Interviewer: A phenylalanine on a loop, beside a run of strands, marks this site on exosome complex component RRP46, from tetrapods. The binder is a 79-residue minibinder with three helices.

The target sequence: MALMDAGLPLHFLFCGVTCALNPDGHLTLDPNTKQQKESRAVLTFAIESTENKVLTVFSRGTYSTTELQQSIAVAQIAAQKIFTFYRDSVRRRYSKS

The starting binder: SGKERLELVYAIIDLQEENAESIKSKKLRSGLKRNARHYRRMVDQAAKETDDEKQERLLQRIDDDFFLSSLEIARRANQ

Computed backbone of the complex, before any changes:
Amino acid sequence: MALMDAGLPLHFLFCGVTCALNPDGHLTLDPNTKQQKESRAVLTFAIESTENKVLTVFSRGTYSTTELQQSIAVAQIAAQKIFTFYRDSVRRRYSKS
Amino acid sequence: SGKERLELVYAIIDLQEENAESIKSKKLRSGLKRNARHYRRMVDQAAKETDDEKQERLLQRIDDDFFLSSLEIARRANQ
């Protein structure tokens, strides 16, 4: 999972969220190398901060369009947490000067 | 299967075009819509390929390029 920051000030943010889809159908957020290797599919989502929309997906492995939709929902929740963390960090810096 | 692979590639491209409609940044919205239309045409051409192995190689290249072009459009729109 990665947060992209292209400098100051930003109009919007992007983050990458990676999920591993296990053979049993379980999703693992931010999988390590072993978890990715053992998975049926690995999906990476680029999500933007203003409308929480998935801009694009990079993936490998085997999955259905239903599993794609389920993974998007999970990734959007994770992205929202990342964006909240970033916004809180910025607010703290401005309020302390 | 090849048909399932095509379905997923189209779904990812369509997702970008649909999600772009609700994006307020004009530069990002128009860039992503143009990008989705461009790559859909490439998938249409790949779908005509009768050699399954060649079709899979074309689709893999399209997937890679679509992801990278999408990120570049987003990066430029944020400048």
């Amino acid at each position: 999972m990665a947060l992209m920051d292209a400098g100051l000030p930003l109009h919007f943010l992007f983050c990458g969220v990676t999920c591993a889809l296990n053979p049993d159908g379980h999703l693992t957020l931010d999988p390590n190398t072993k978890q990715q290797k053992e998975s049926r599919a690995v999906l990476t989502f680029a999500i933007e901060s203003t409308e929480n929309k998935v801009l694009t997906v990079f993936s490998r492995g085997t999955y259905s369009t239903t599993e794609l939709q389920q993974s998007i929902a999970v990734a959007q929740i994770a992205a929202q947490k990342i964006f909240t963390f970033y916004r809180d960090s910025v607010r703290r810096r401005y309020s302390k000067s | 299967s090849g048909k399932e692979r095509l379905e997923l590639v189209y779904a990812i491209i369509d997702l970008q075009e649909e999600n772009a409609e609700s994006i307020k940044s004009k530069k990002l919205r128009s860039g992503l819509k143009r990008n989705a239309r461009h790559y859909r045409r490439m998938v249409d051409q790949a779908a005509k390929e009768t050699d399954d192995e060649k079709q899979e190689r074309l689709l893999q290249r399209i997937d890679d390029d679509f992801f990278l072009s999408s990120l570049e459009i987003a990066r430029r729109a944020n400048q």

What kind of evidence is there?

Designer: Every structure and binding effect here is computed, not measured. Each mutant is compared with the parent sequence, the best binder so far.

Interviewer: The binder's Glu4, in helix 1, has no steady target contact. Would you keep Glu4 to Gln or drop it?

Designer: Either way; predicted binding doesn't shift, so the parent sequence stays. Gln4 hydrogen-bonds to the backbone of target Tyr63, but a bond near the helix tip may gain little over one with water.

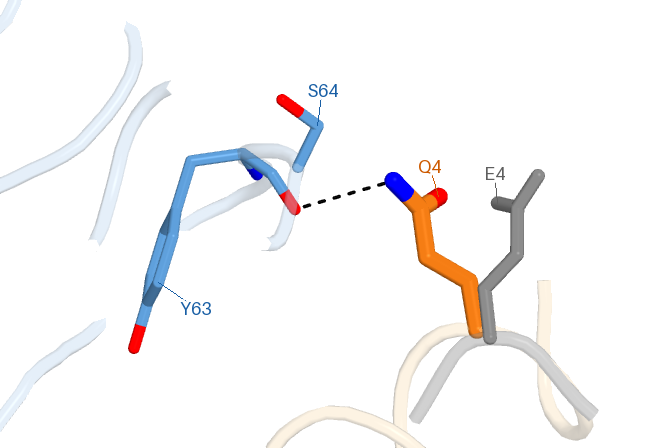
Glu4 to Gln near target Tyr63 and Ser64, with the old side chain gray, the new one orange and target residues blue. In every panel, a dashed line is a polar contact in that particular model; some don't hold up in repeat predictions, and the text doesn't count them.

Interviewer: Glu7 in helix 1 rests on target Thr65, and Leu28 in helix 2 on target Phe12, that loop phenylalanine. Is Glu7 to His with Leu28 to Phe an improvement?

Designer: No, a large predicted step backward. Both contacts persist, Phe28 also reaches target Leu55, and binder Arg5 bonds to the backbone of target Gly61. These contacts don't explain the loss, and neither mutation can be blamed individually.

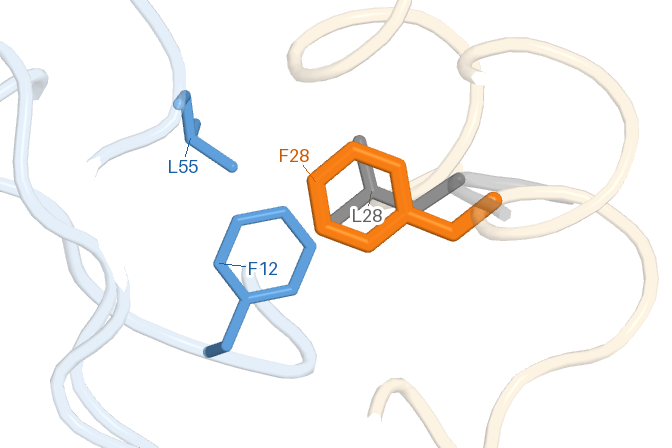
Leu28 to Phe, with target Phe12 and Leu55.

Interviewer: Asn19, in helix 1, lies against target Lys53 and hydrogen-bonds to the backbone of target Val54. Does Asn19 to Phe make a weaker or stronger partner?

Designer: Far weaker, the prediction suggests, and the binder has no reliable placement. A phenyl ring cannot make that hydrogen bond and is probably too large to sit against the strand.

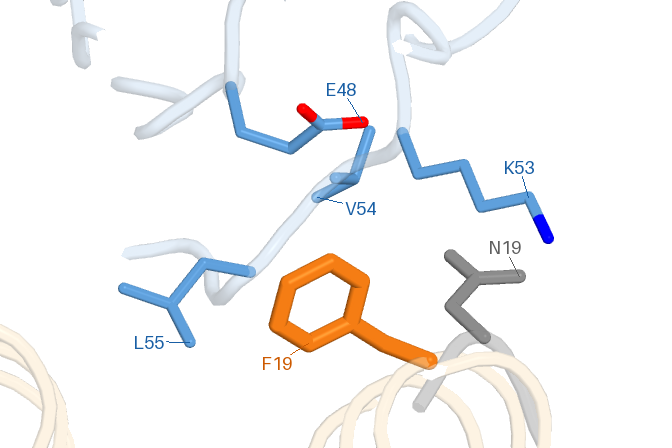
Asn19 to Phe, with target Glu48, Lys53, Val54 and Leu55.

Interviewer: Leu8, also in helix 1, leans on target Tyr63 and Thr65. In which direction does Leu8 to Tyr push binding?

Designer: Steeply downward in the prediction, leaving the binder's position uncertain. I infer that a long, rigid ring doesn't fit where leucine does.

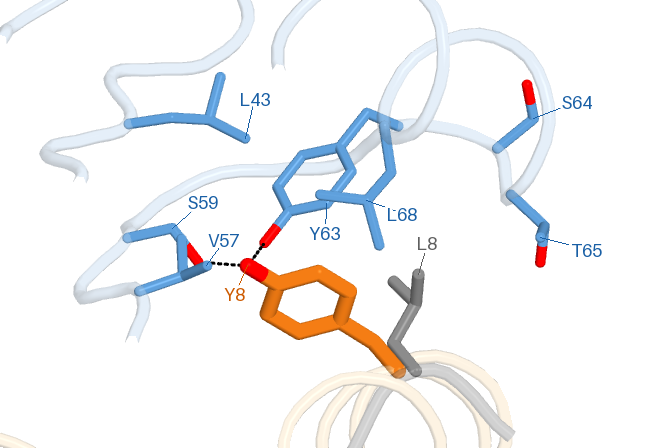
Leu8 to Tyr, with target residues including Val57, Tyr63, Thr65 and Leu68.

Interviewer: Ala77, near the end of helix 3, only grazes target Phe12. Does the Ala77 to Asn mutant retain less affinity than the parent sequence?

Designer: Yes, it is predicted to retain much less. Asn77 makes no lasting target contact. Asparagine is more polar and less helix-friendly than alanine, which may unsettle this end of the helix.

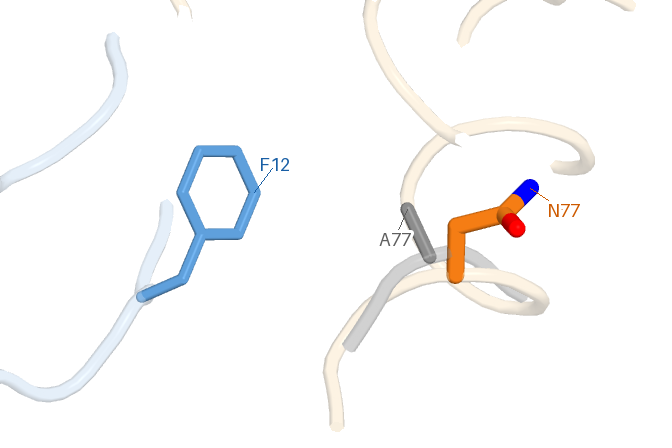
Ala77 to Asn beside target Phe12.

Interviewer: Phe67, in helix 3, covers target Thr56, Val57 and Phe58. Rate Phe67 to Val: helps, hurts or neutral?

Designer: It hurts predicted binding. Val67 reaches only target Phe58. The broad ring spans three consecutive strand residues, and valine seems too short to replace it.

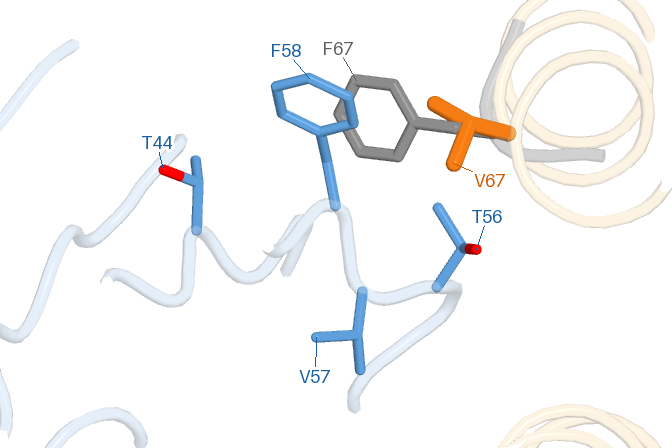
Phe67 to Val, with target Thr44, Thr56, Val57 and Phe58.

Interviewer: One turn along, Ser70 touches target Thr56. Keep or drop Ser70 to Thr?

Designer: Keep it; predicted binding improves, and this becomes the parent sequence. Thr70 contacts both Leu55 and Thr56 of the target, and binder Leu71 now meets target Phe14. The added methyl probably fills a small gap against the strand while the hydroxyl is preserved.

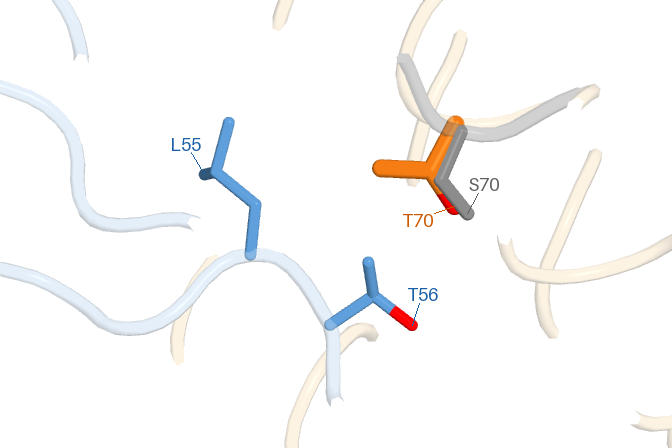
Ser70 to Thr, with target Leu55 and Thr56.

Interviewer: Back in helix 1, Ile12 sits against target Val57. Does Ile12 to Val improve on the new parent sequence?

Designer: No, it is a predicted step backward. Val12 still touches target Val57, but with one carbon fewer it presumably fills the hydrophobic space less snugly.

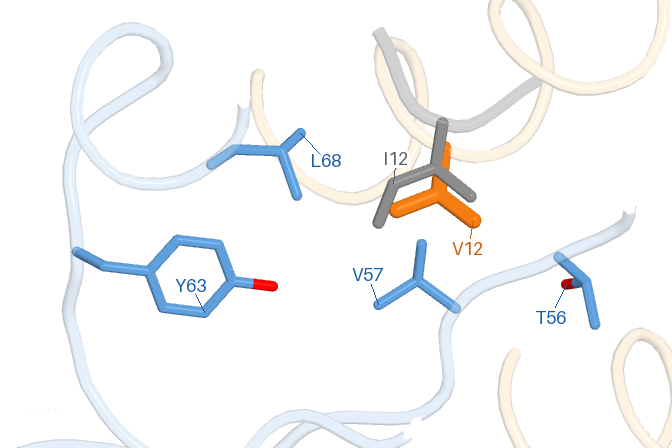
Ile12 to Val, with target Thr56, Val57, Tyr63 and Leu68.

Interviewer: Leu8 contacts target Tyr63 and Thr65, while Phe66 in helix 3 rests on target Thr56. Is a mutant with Leu8 to Gln and Phe66 to His weaker or stronger?

Designer: Apparently neither, in the prediction, so the parent sequence stands. Gln8 keeps target Tyr63, loses Thr65 and bonds to the Gly61 backbone. His66 hydrogen-bonds to target Thr56, while binder Asn78 loses touch with target Ala6. New polar bonds may offset lost packing, and flexible glutamine seems to fit where tyrosine doesn't.

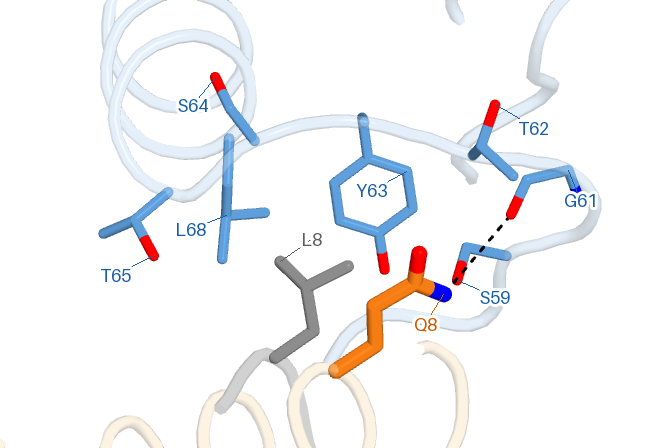
Leu8 to Gln, with target residues including Gly61, Tyr63 and Thr65.

Interviewer: Ala74, in helix 3, nestles against target Phe14. Which way does Ala74 to Gln move binding?

Designer: Sharply downward, as modelled. Gln74 still touches target Phe14, so the contacts alone don't account for it. The helix probably lies too close to that ring to accommodate a long polar side chain.

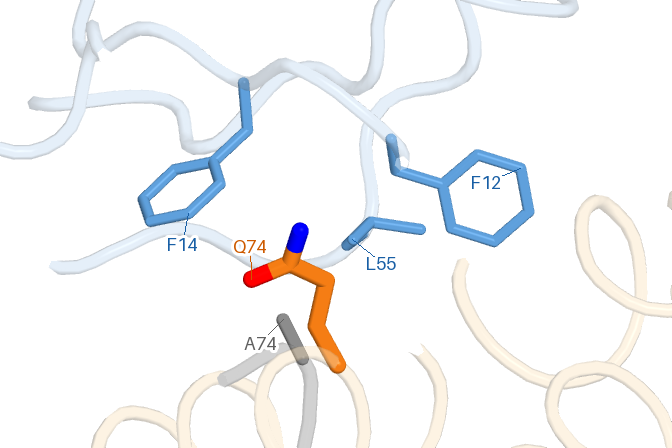
Ala74 to Gln, with target Phe12, Phe14 and Leu55.

Interviewer: Ala11, in helix 1, just brushes target Thr65 and Leu68. Asn78, ending helix 3, touches target Ala6, Leu10, His11 and Phe12, hydrogen-bonding to the backbone of the last two. Does Ala11 to Ile with Asn78 to Asp retain less affinity?

Designer: Yes, far less is predicted. Ile11 gains no firmer contact, and binder Leu8 loses target Thr65. Asp78 keeps its bonds and contacts with target His11 and Phe12 but loses Ala6 and Leu10. Crowding by isoleucine or a charge against the loop could be responsible; the pair doesn't separate them.

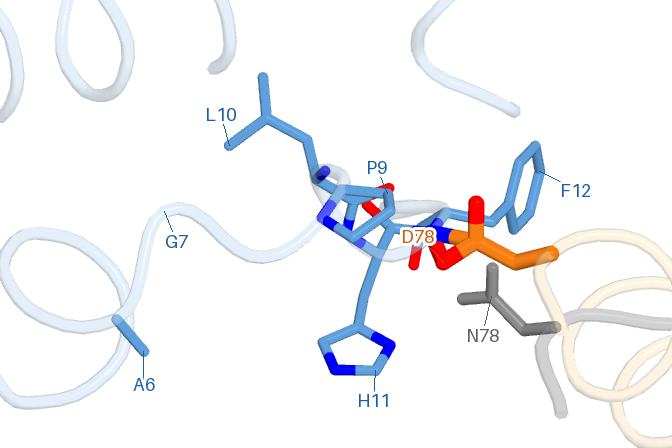
Asn78 to Asp, with target residues including Ala6, Leu10, His11 and Phe12.

Interviewer: Leu15, in helix 1, contacts target Val54 and Ile72, and Asn78 holds that same target loop. How do you rate Leu15 to Phe with Asn78 to Thr?

Designer: The pair badly hurts predicted binding, and no dependable arrangement emerges. Phenylalanine may overfill the leucine's space, or threonine may fall short of the loop's backbone, or both.

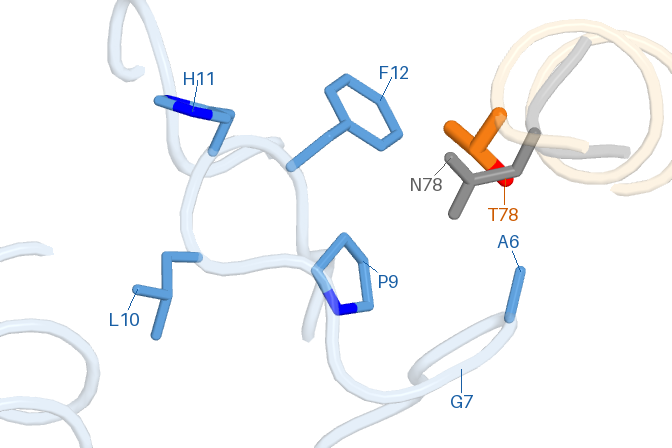
Asn78 to Thr, with target residues including Leu10, His11 and Phe12.

Interviewer: Asn19 meets target Lys53 and Val54, and Thr70 meets target Leu55 and Thr56. Would you keep Asn19 to Ile with Thr70 to Leu?

Designer: Drop it; predicted binding suffers greatly, and the binder cannot be placed with confidence. Both mutations replace polar side chains with larger hydrophobic ones along one strand, so either might disturb the fit.

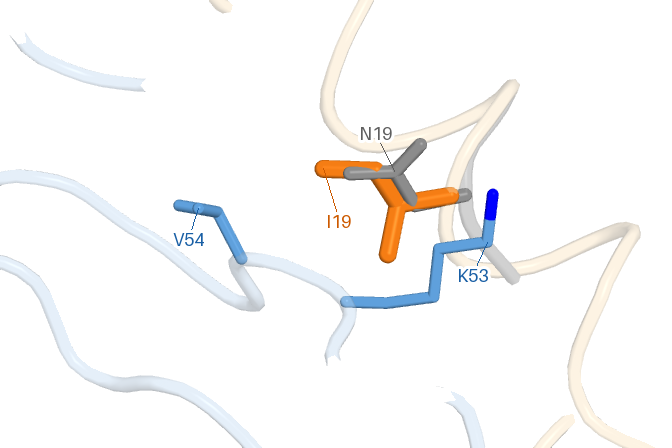
Asn19 to Ile, laid onto the parent sequence's pose, with target Lys53 and Val54.

Interviewer: Is Asn19 to Ile alone an improvement, at the position that bonds to the backbone of target Val54?

Designer: No, it is a large predicted step backward, again without a trustworthy placement. It suffices to cause a heavy loss, so Thr70 to Leu remains unjudged. Like phenylalanine, isoleucine offers bulk and no side-chain hydrogen bond, which likely leaves the strand's backbone unsatisfied.

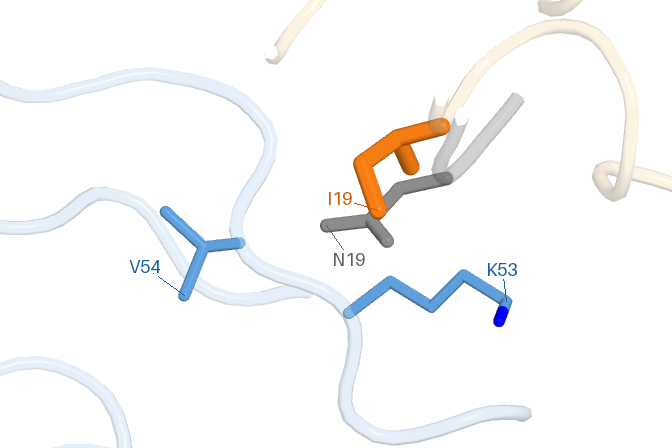
Asn19 to Ile, with target Lys53 and Val54.

Interviewer: Phe66 lies on target Thr56. Does Phe66 to His by itself make a weaker or stronger partner?

Designer: Neither, by the prediction, and it isn't carried forward. His66 bonds to target Thr56, and binder Asn78 again loses target Ala6. A hydrogen bond seems a fair trade for the packing here. That also suggests Leu8 to Gln is roughly neutral in the earlier pair.

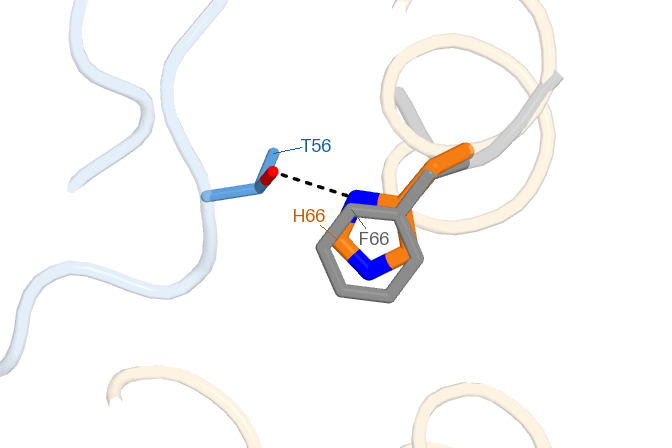
Phe66 to His beside target Thr56.

Interviewer: Asn19 contacts target Lys53 and Val54, whereas Ser25, in the loop after helix 1, has no stable target contact. Where does Asn19 to Ser with Ser25 to Asn push binding?

Designer: Upward in the prediction, and both mutations enter the parent sequence. Ser19 preserves the contact with target Lys53 and the bond to the Val54 backbone, and Asn25 lightly touches target His11 and Phe12. Binder Ser22 gains target Lys53, while binder Asn78 loses target Ala6. A smaller polar residue may let helix 1 settle closer, but the credit belongs to the pair.

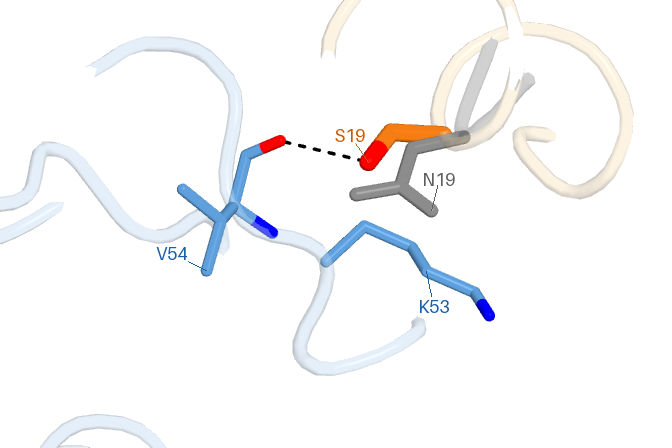
Asn19 to Ser, with target Lys53 and Val54.

Interviewer: Asp63, in helix 3, makes only glancing contact with target Phe58. Does Asp63 to Asn retain less affinity than that parent sequence?

Designer: No, it is predicted to hold more, and it is kept. Asn63 hydrogen-bonds to the backbone of target Val57, plausibly because an amide can donate to a carbonyl, which charged aspartate cannot. Binder Arg5 also bonds to the backbone of target Gly61, and binder Gln60 bonds to that of target Ser59 and rests on target Arg60.

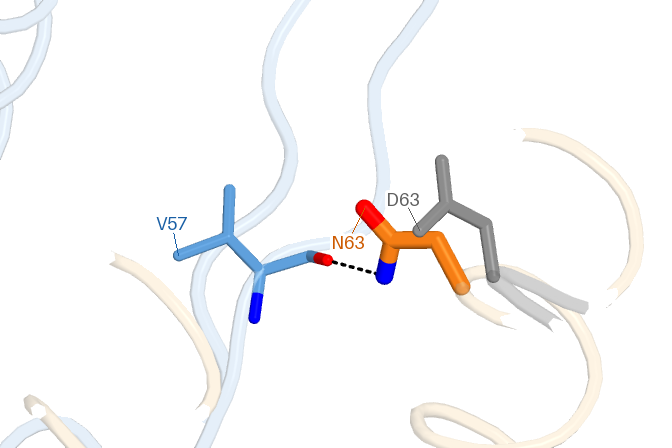
Asp63 to Asn beside target Val57.

Interviewer: Which design is best overall?

Designer: That last mutant, carrying Asn19 to Ser, Ser25 to Asn, Asp63 to Asn and Ser70 to Thr. Its predicted binding is far better than the starting binder's, and its interface is modelled with confidence.

Its sequence: SGKERLELVYAIIDLQEESAESIKNKKLRSGLKRNARHYRRMVDQAAKETDDEKQERLLQRINDDFFLSTLEIARRANQ

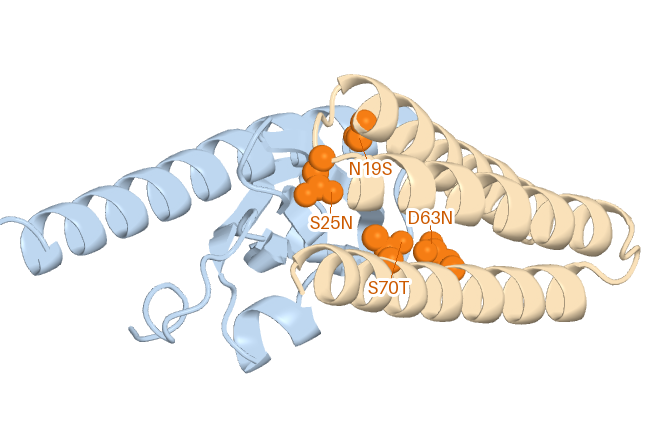
The final complex, with the target pale blue, the binder pale orange and side chains that differ from the start as orange spheres.

Interviewer: So what does this target want from a binder?

Designer: The predictions favor hydrophobic packing on the strand from target Val54 to Phe58, with polar side chains meeting its backbone. On the binder, that means full-sized Ile12 and Phe67, with Leu15 alongside, a compact Thr70, a small hydrogen-bonding residue at 19 and a neutral amide at 63. Against target Phe12 and Phe14, they favor alanines at binder positions 74 and 77. Binder Asn78 bonds to that loop's backbone, though its replacements appear only in pairs.

Binder position 66 tolerates phenylalanine or histidine, and position 8 apparently leucine or glutamine. The predictions disfavor tyrosine at 8, bulky hydrophobic residues at 19, larger amides at 74 or 77, and trimming 12 or 67 to valine.